# Minibinder design against a bacterial XRE family transcriptional regulator

Target, a bacterial transcriptional regulator of the XRE family: MTVDYETSSGNVFADLGLDNADELFIRAQLGIQVFKIIRERNLTQKDAAELLGIKQPEVSAIMCGKFDRFSQERLIGFLNRLEQKVVIQVSPHLEGEPYQHVAIS

Starting binder: SKEIEEYIEKIIELVEKNFPDLDGIVLIEKKKIVRFFQGPKGIGIKLNKKEFEELKKELKKRYPNVPIIFVN

Here is the predicted structure of the unmutated complex.
């Protein structure tokens, strides 16, 4: 039995034909980092809520992968509260690449 | 059920082969599509209802530190 699958174009949301795929992808990439840091530090949802300055239901949304509920501005702010520096780099767009992406270093 | 379990294991093997450091999983509930991605690399698999529900359970078990992103 073999698995029938399709490969990505570089943006998992664009591969699904979603209208706001670039925005969804950047929010997901930022949100993934927030999720991972909360997991890595073994924060309870209560402690994460205090640290991020939000209520527990919003932490639960993050931990459930609901990153599209948060603006890029809010997600960057969460990263700052988790002692992460966010650098925004602007360069000319080249054909065949997304307009936005997050590089984790 | 046993045949579904074997198929799910084949899917997990494919994921492990392609994504040594998986970033995330996208679940499309209405279409029963799952996508796995690491950076720009990704694969998508279409499933039936029983396969989709079983895979969802296994993904939570096998990848507890990988976020699952839900799409309508």
């Amino acid at each position: 039995m073999t698995v029938d699958y399709e490969t990505s174009s570089g943006n998992v949301f664009a591969d699904l034909g979603l209208d706001n795929a670039d925005e969804l992808f950047i929010r997901a990439q930022l949100g993934i980092q927030v999720f991972k840091i909360i997991r890595e530090r073994n924060l309870t949802q209560k402690d994460a809520a205090e640290l991020l300055g939000i209520k527990q239901p919003e932490v639960s949304a993050i931990m459930c992968g609901k990153f599209d509920r948060f603006s890029q501005e809010r997600l960057i702010g969460f990263l700052n509260r988790l002692e992460q520096k966010v650098v925004i780099q602007v360069s000319p767009h080249l054909e065949g690449e997304p307009y936005q992406h997050v590089a984790i270093s | 059920s046993k045949e579904i379990e074997e198929y799910i294991e084949k899917i997990i093997e494919l994921v492990e082969k392609n994504f040594p450091d998986l970033d995330g999983i996208v679940l499309i509930e209405k279409k029963k599509i799952v996508r796995f991605f690491q950076g720009p690399k990704g694969i998508g698999i279409k499933l039936n209802k029983k396969e989709f529900e079983e895979l969802k359970k296994e993904l939570k078990k096998r990848y507890p530190n990988v976020p699952i992103i839900f799409v309508n």

All structures and binding outcomes here are computed predictions, not experimental measurements.

## Candidate 1

The binder changes I to F at position 33 and I to A at position 43. I33 has no stable target contact, while I43 rests against target Y5. The pair is predicted to impair binding, so the starting design remains the incumbent. F33 finds no partner and A43 still meets Y5. Alanine may cover that ring less well, though either mutation could be responsible.

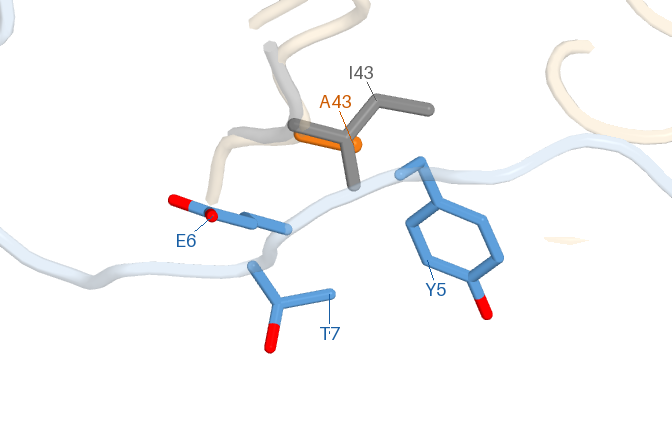
I to A at position 43 beside target Y5, E6 and T7, with the old side chain gray, the new one orange and target residues blue. The close-ups each come from a single predicted structure, whose polar contacts are dashed; the text follows the consensus of the predictions, so the two can differ.

## Candidate 2

The mutation is P to A at position 67, a binder loop site touching target I32, F35 and F67. It is predicted to be helpful and is carried forward. A67 keeps F35 and F67 but leaves I32. A smaller, less constrained residue may settle more easily against these helical residues.

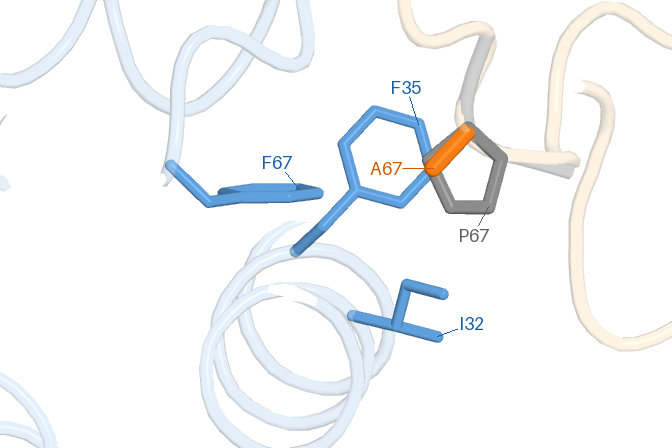
P to A at position 67, with target I32, F35 and F67.

## Candidate 3

This candidate combines L to F at position 22 with I to Y at position 45. Binder L22 grazes target K36, and I45, in strand 3, lies against target V3 and Y5. The calculation disfavors it, and the incumbent stays. F22 has no lasting contact, and Y45 only brushes target M1 and T2. The pose shifts and the binder's first helix loses V3, suggesting that tyrosine may be too bulky here.

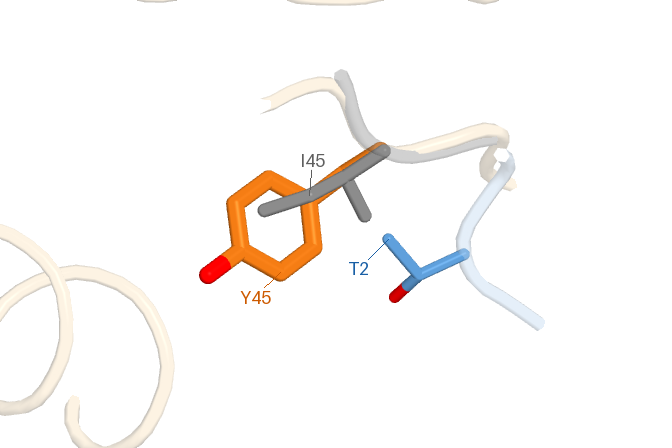
I to Y at position 45 near target T2, with the old binder overlaid on the new pose.

## Candidate 4

Binder strand 2 changes R to W at position 35. The arginine forms a hydrogen bond with target S8 and a salt bridge with target D15. The result is a far better predicted binder and becomes the incumbent. W35 spreads across target E6, T7, S8, V12, D15 and L16, and binder F37 gains target F25. The broad indole probably buries enough surface to outweigh the lost polar bonds.

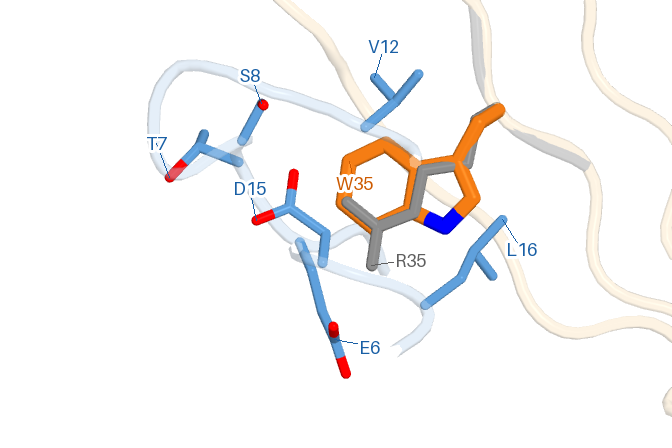
R to W at position 35, with target E6, T7, S8, V12, D15 and L16.

## Candidate 5

The mutation is G to L at position 42, where binder strand 3 shares a backbone hydrogen bond with target S8. It is predicted to be very harmful and is dropped. L42 keeps the bond and touches target S8, S9, G10 and V12, but binder W35 loses T7, D15 and L16. The added side chain seems to disturb more valuable packing nearby.

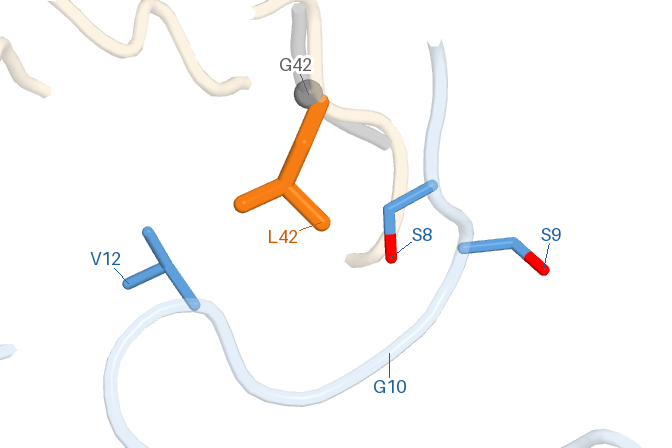
G to L at position 42, with target S8, S9, G10 and V12.

## Candidate 6

The binder's first helix changes L to G at position 14, a site that contacts target V3 and Y5. This is a poorer predicted binder than the incumbent and is set aside. G14 hardly reaches Y5, and binder I45 loses Y5 too. Removing the leucine probably loosens a hydrophobic cluster, and glycine may also destabilize the helix.

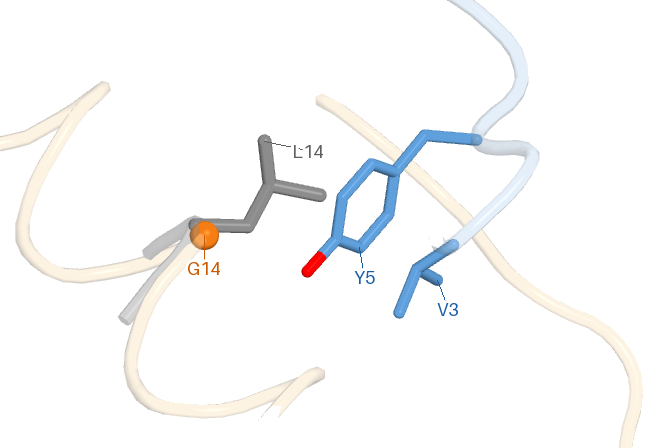
L to G at position 14, with target V3 and Y5.

## Candidate 7

The mutation is P to Q at position 40, in a binder loop that skims target S8 and G10. It is predicted to be harmless but brings no gain, so proline stays. Q40 reaches target G10, P98 and H101, contacts that apparently add little.

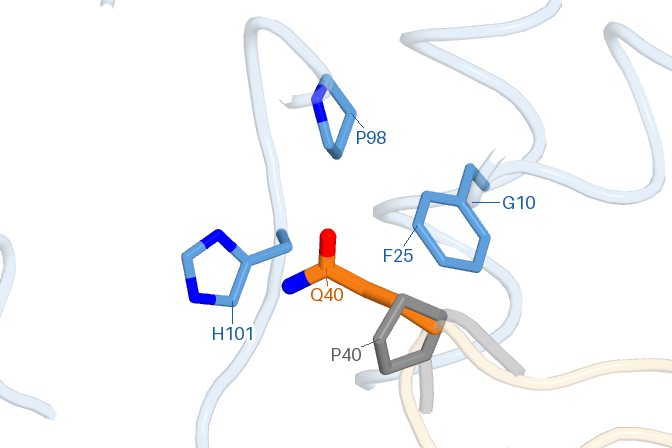
P to Q at position 40, with target G10, F25, P98 and H101.

## Candidate 8

The same loop, lightly touching target S8 and G10, changes P to N at position 40. Predicted binding is about the same, and the incumbent stays. N40 sits against target G10. As with glutamine, a neutral amide seems to be tolerated without offering an advantage.

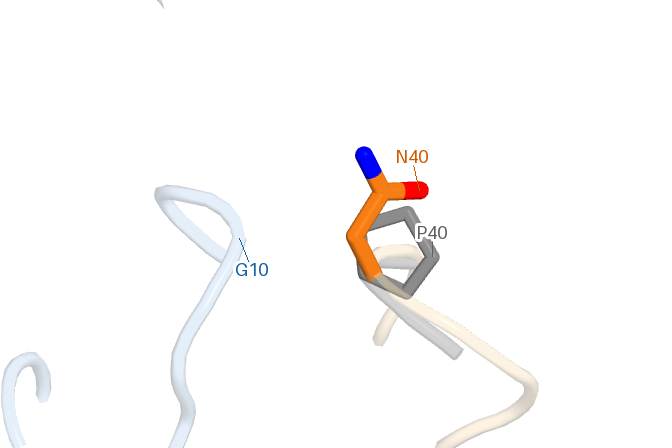
P to N at position 40, with target G10.

## Candidate 9

The mutation is N to I at position 65, a binder loop site in marginal contact with target F35 and R39. The calculation strongly disfavors it, and it is discarded. I65 only grazes target F35, K36 and R39, while the backbone of binder P64 gains a hydrogen bond to R39. These contacts do not explain the result; asparagine may suit the loop's shape better.

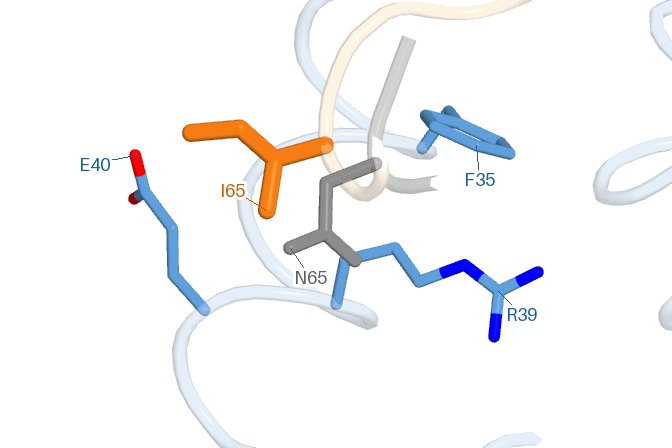
N to I at position 65, with target F35, R39 and E40.

## Candidate 10

Here I to R at position 11 accompanies L to F at position 22. Binder I11, in the first helix, leans on target V3, and L22 brushes target K36. The pair is predicted to impair binding greatly and is not kept. R11 just reaches target D4, F22 has no stable partner, and binder Y7, I28 and F37 lose target V3, L16 and I32, respectively. A charge probably fits poorly beside V3, but the two effects cannot be separated.

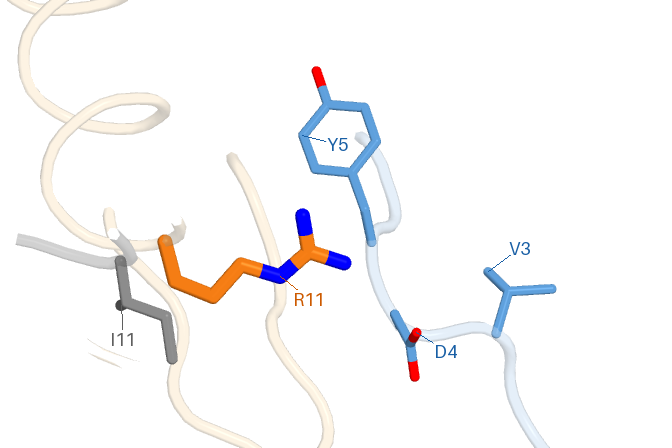
I to R at position 11, with target V3, D4 and Y5.

## Candidate 11

The binder changes Y to F at position 7 and G to H at position 44. Y7 touches target V3, and G44 pairs its backbone with target E6. This is a much poorer predicted binder, so the incumbent stands. F7 contacts target M1 and V3. H44 keeps the backbone bond and presses on target E6 and V12, while binder W35 loses E6, T7 and D15. Histidine may crowd the tryptophan, although it is not tested alone.

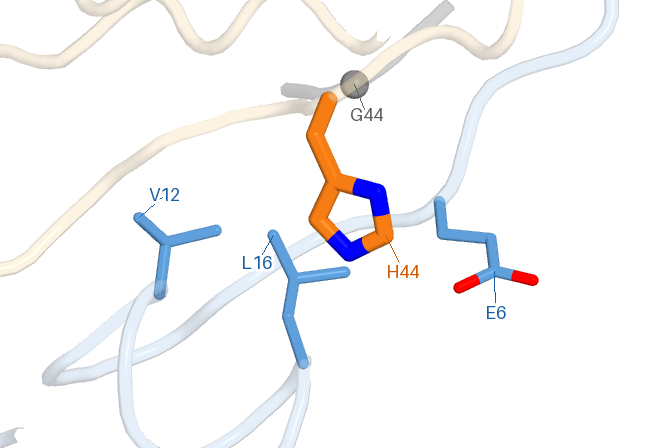
G to H at position 44, with target E6, V12 and L16.

## Candidate 12

This candidate pairs W to Y at position 35 with A to V at position 67. Binder W35 covers target E6, T7, S8, V12, D15 and L16, and A67 meets target F35 and F67. The combination is strongly disfavored by the calculation and is dropped. Y35 retains only V12 and D15, while V67 adds target I32. Reduced aromatic coverage, extra bulk in the loop or both could explain the loss.

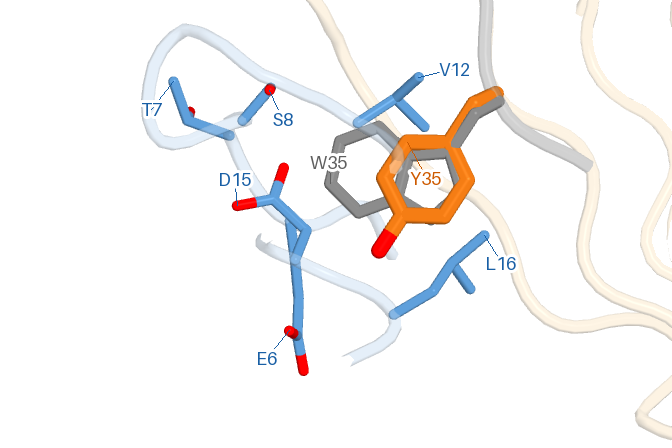
W to Y at position 35, with target E6, T7, S8, V12, D15 and L16.

## Candidate 13

The mutations are P to K at position 40 and V to Y at position 71. Binder P40 skims target S8 and G10, and V71, in strand 4, touches target L18. Together they are predicted to improve binding, and both enter the incumbent. K40 lies against G10, Y71 spans target F13 and L18, and binder V26 gains target L16. The ring plausibly extends the hydrophobic interface, though lysine may contribute too.

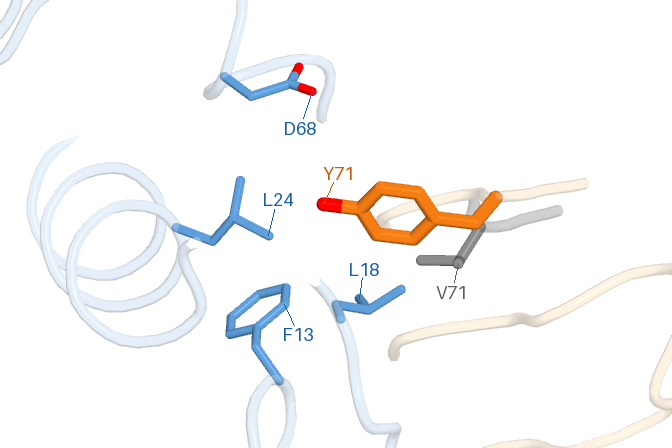
V to Y at position 71, with target F13, L18, L24 and D68.

## Candidate 14

Binder strand 1 changes D to F at position 23 and G to S at position 24. D23 forms a salt bridge with target K36, and G24 grazes target I32. The pair is predicted to be very harmful and is rejected. F23 rests on I32 and K36, S24 still hardly meets I32, and binder V26 and W35 both lose target L16. The new packing may not repay the lost charge pair, and serine may add strain.

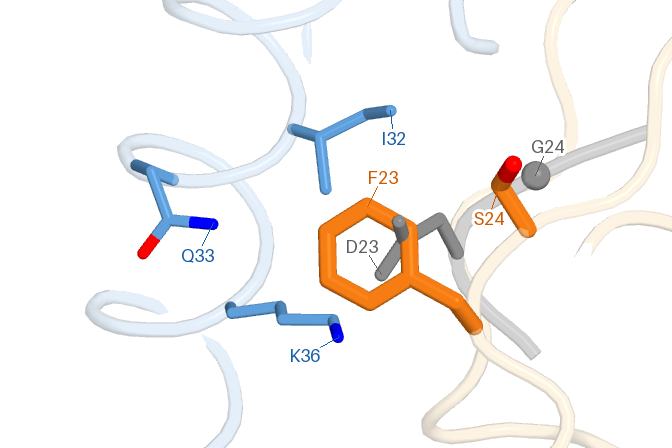
D to F at position 23 and G to S at position 24, with target I32, Q33 and K36.

## Candidate 15

The mutation is K to D at position 40, where the binder's lysine touches target G10. It is predicted to impair binding sharply, so lysine stays. D40 also touches G10, so the contacts offer no explanation. Since neutral and positive residues are tolerated here, repulsion from the target's acidic N-terminal region is a possible cause.

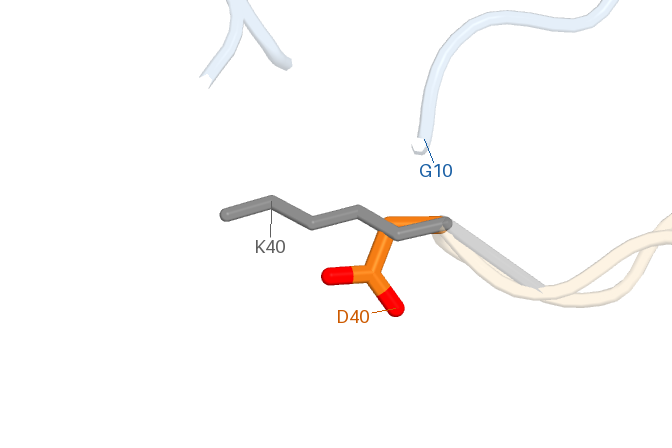
K to D at position 40, with target G10.

## Candidate 16

The binder changes I to E at position 28 and W to F at position 35. I28 contacts target L16, and W35 covers target E6, T7, S8, V12, D15 and L16. The pair is predicted to be roughly neutral, and the incumbent is retained. E28 still meets L16, the new phenylalanine keeps all but E6 and T7, and binder K31 gains a hydrogen bond to the L16 backbone. That bond may offset the smaller ring.

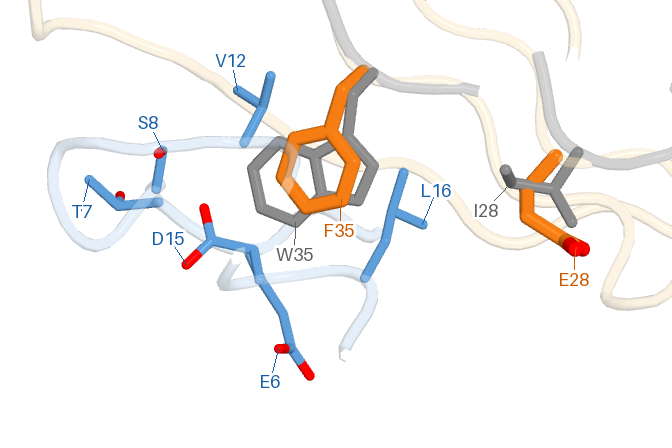
W to F at position 35 and I to E at position 28, with target E6, T7, S8, V12, D15 and L16.

## Candidate 17

Binder strand 4 changes I to A at position 69, which nestles against target F13, G65 and F67. The result is a far poorer predicted binder and is discarded. A69 keeps only F67. Binder F70 gains a backbone hydrogen bond with G65, but this apparently cannot replace the nonpolar bulk between the target's two aromatic rings.

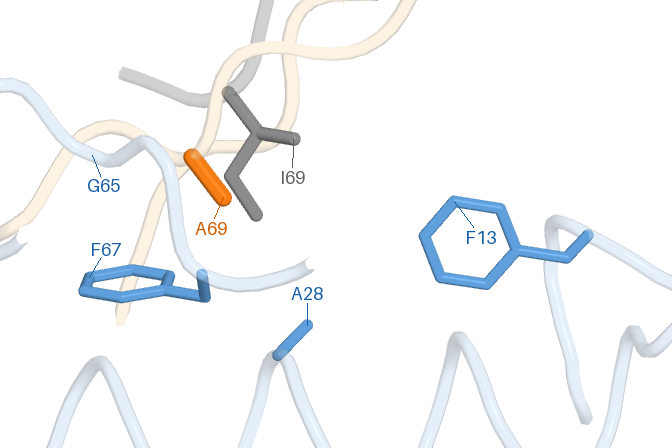
I to A at position 69, with target F13, A28, G65 and F67.

## Candidate 18

The mutations are I to Q at position 11 and V to A at position 26. Binder I11 touches target V3, and V26 touches target F13 and L16. The calculation strongly disfavors the pair, and neither is kept. Both new residues lack stable contacts, the pose shifts, and binder D23 loses its salt bridge to target K36. Weakening two hydrophobic patches probably unseats the binder, with each mutation's share unknown.

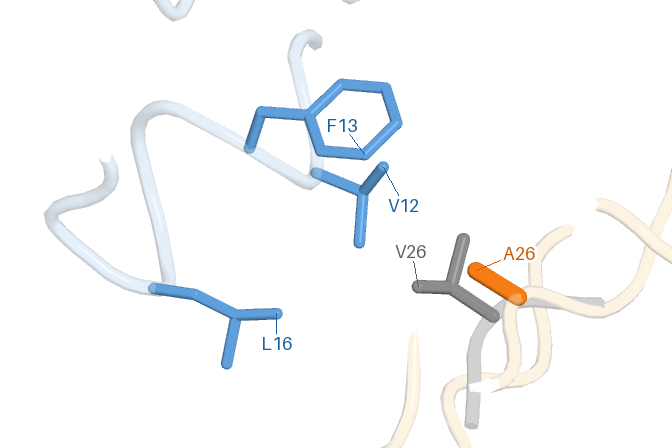
V to A at position 26, with target V12, F13 and L16.

## What the target wants from a binder

The best design is candidate 13, a far better predicted binder than the start. It carries R to W at position 35, P to K at position 40, P to A at position 67 and V to Y at position 71.

Final binder: SKEIEEYIEKIIELVEKNFPDLDGIVLIEKKKIVWFFQGKKGIGIKLNKKEFEELKKELKKRYPNVAIIFYN

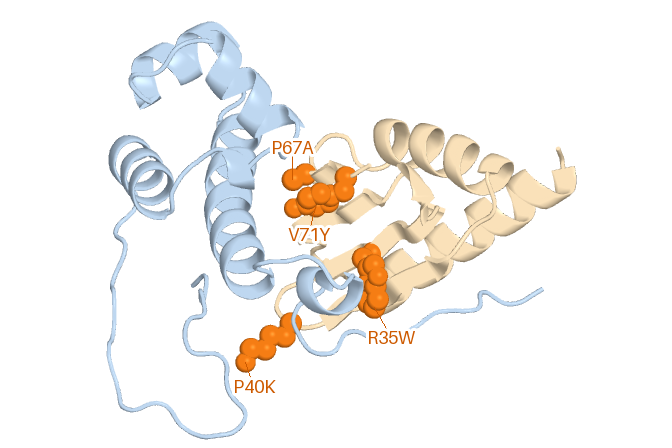
The final complex, with the target pale blue, the binder pale orange and side chains that differ from the start as orange spheres.

The predictions favor hydrophobic side chains at binder positions 7, 11, 14 and 45, around target V3 and Y5. Glycines at binder positions 42 and 44 pair with the target backbone and appear to leave room for a broad aromatic at 35, where tryptophan has the clearest support. Binder V26, I28, F37, I69 and Y71 cover the nonpolar surface around target V12, F13, L16, L18 and F67. The favored binder also keeps aspartate at 23 opposite target K36, asparagine at 65, alanine at 67 and a neutral or positive residue at 40.

The calculations argue against bulk at binder position 42, aspartate at 40, isoleucine at 65 and truncation at 14 or 69. Paired mutations suggest, less firmly, avoiding polar residues at 11, larger side chains at 44 or 45, a smaller one at 26 and loss of the salt bridge at 23.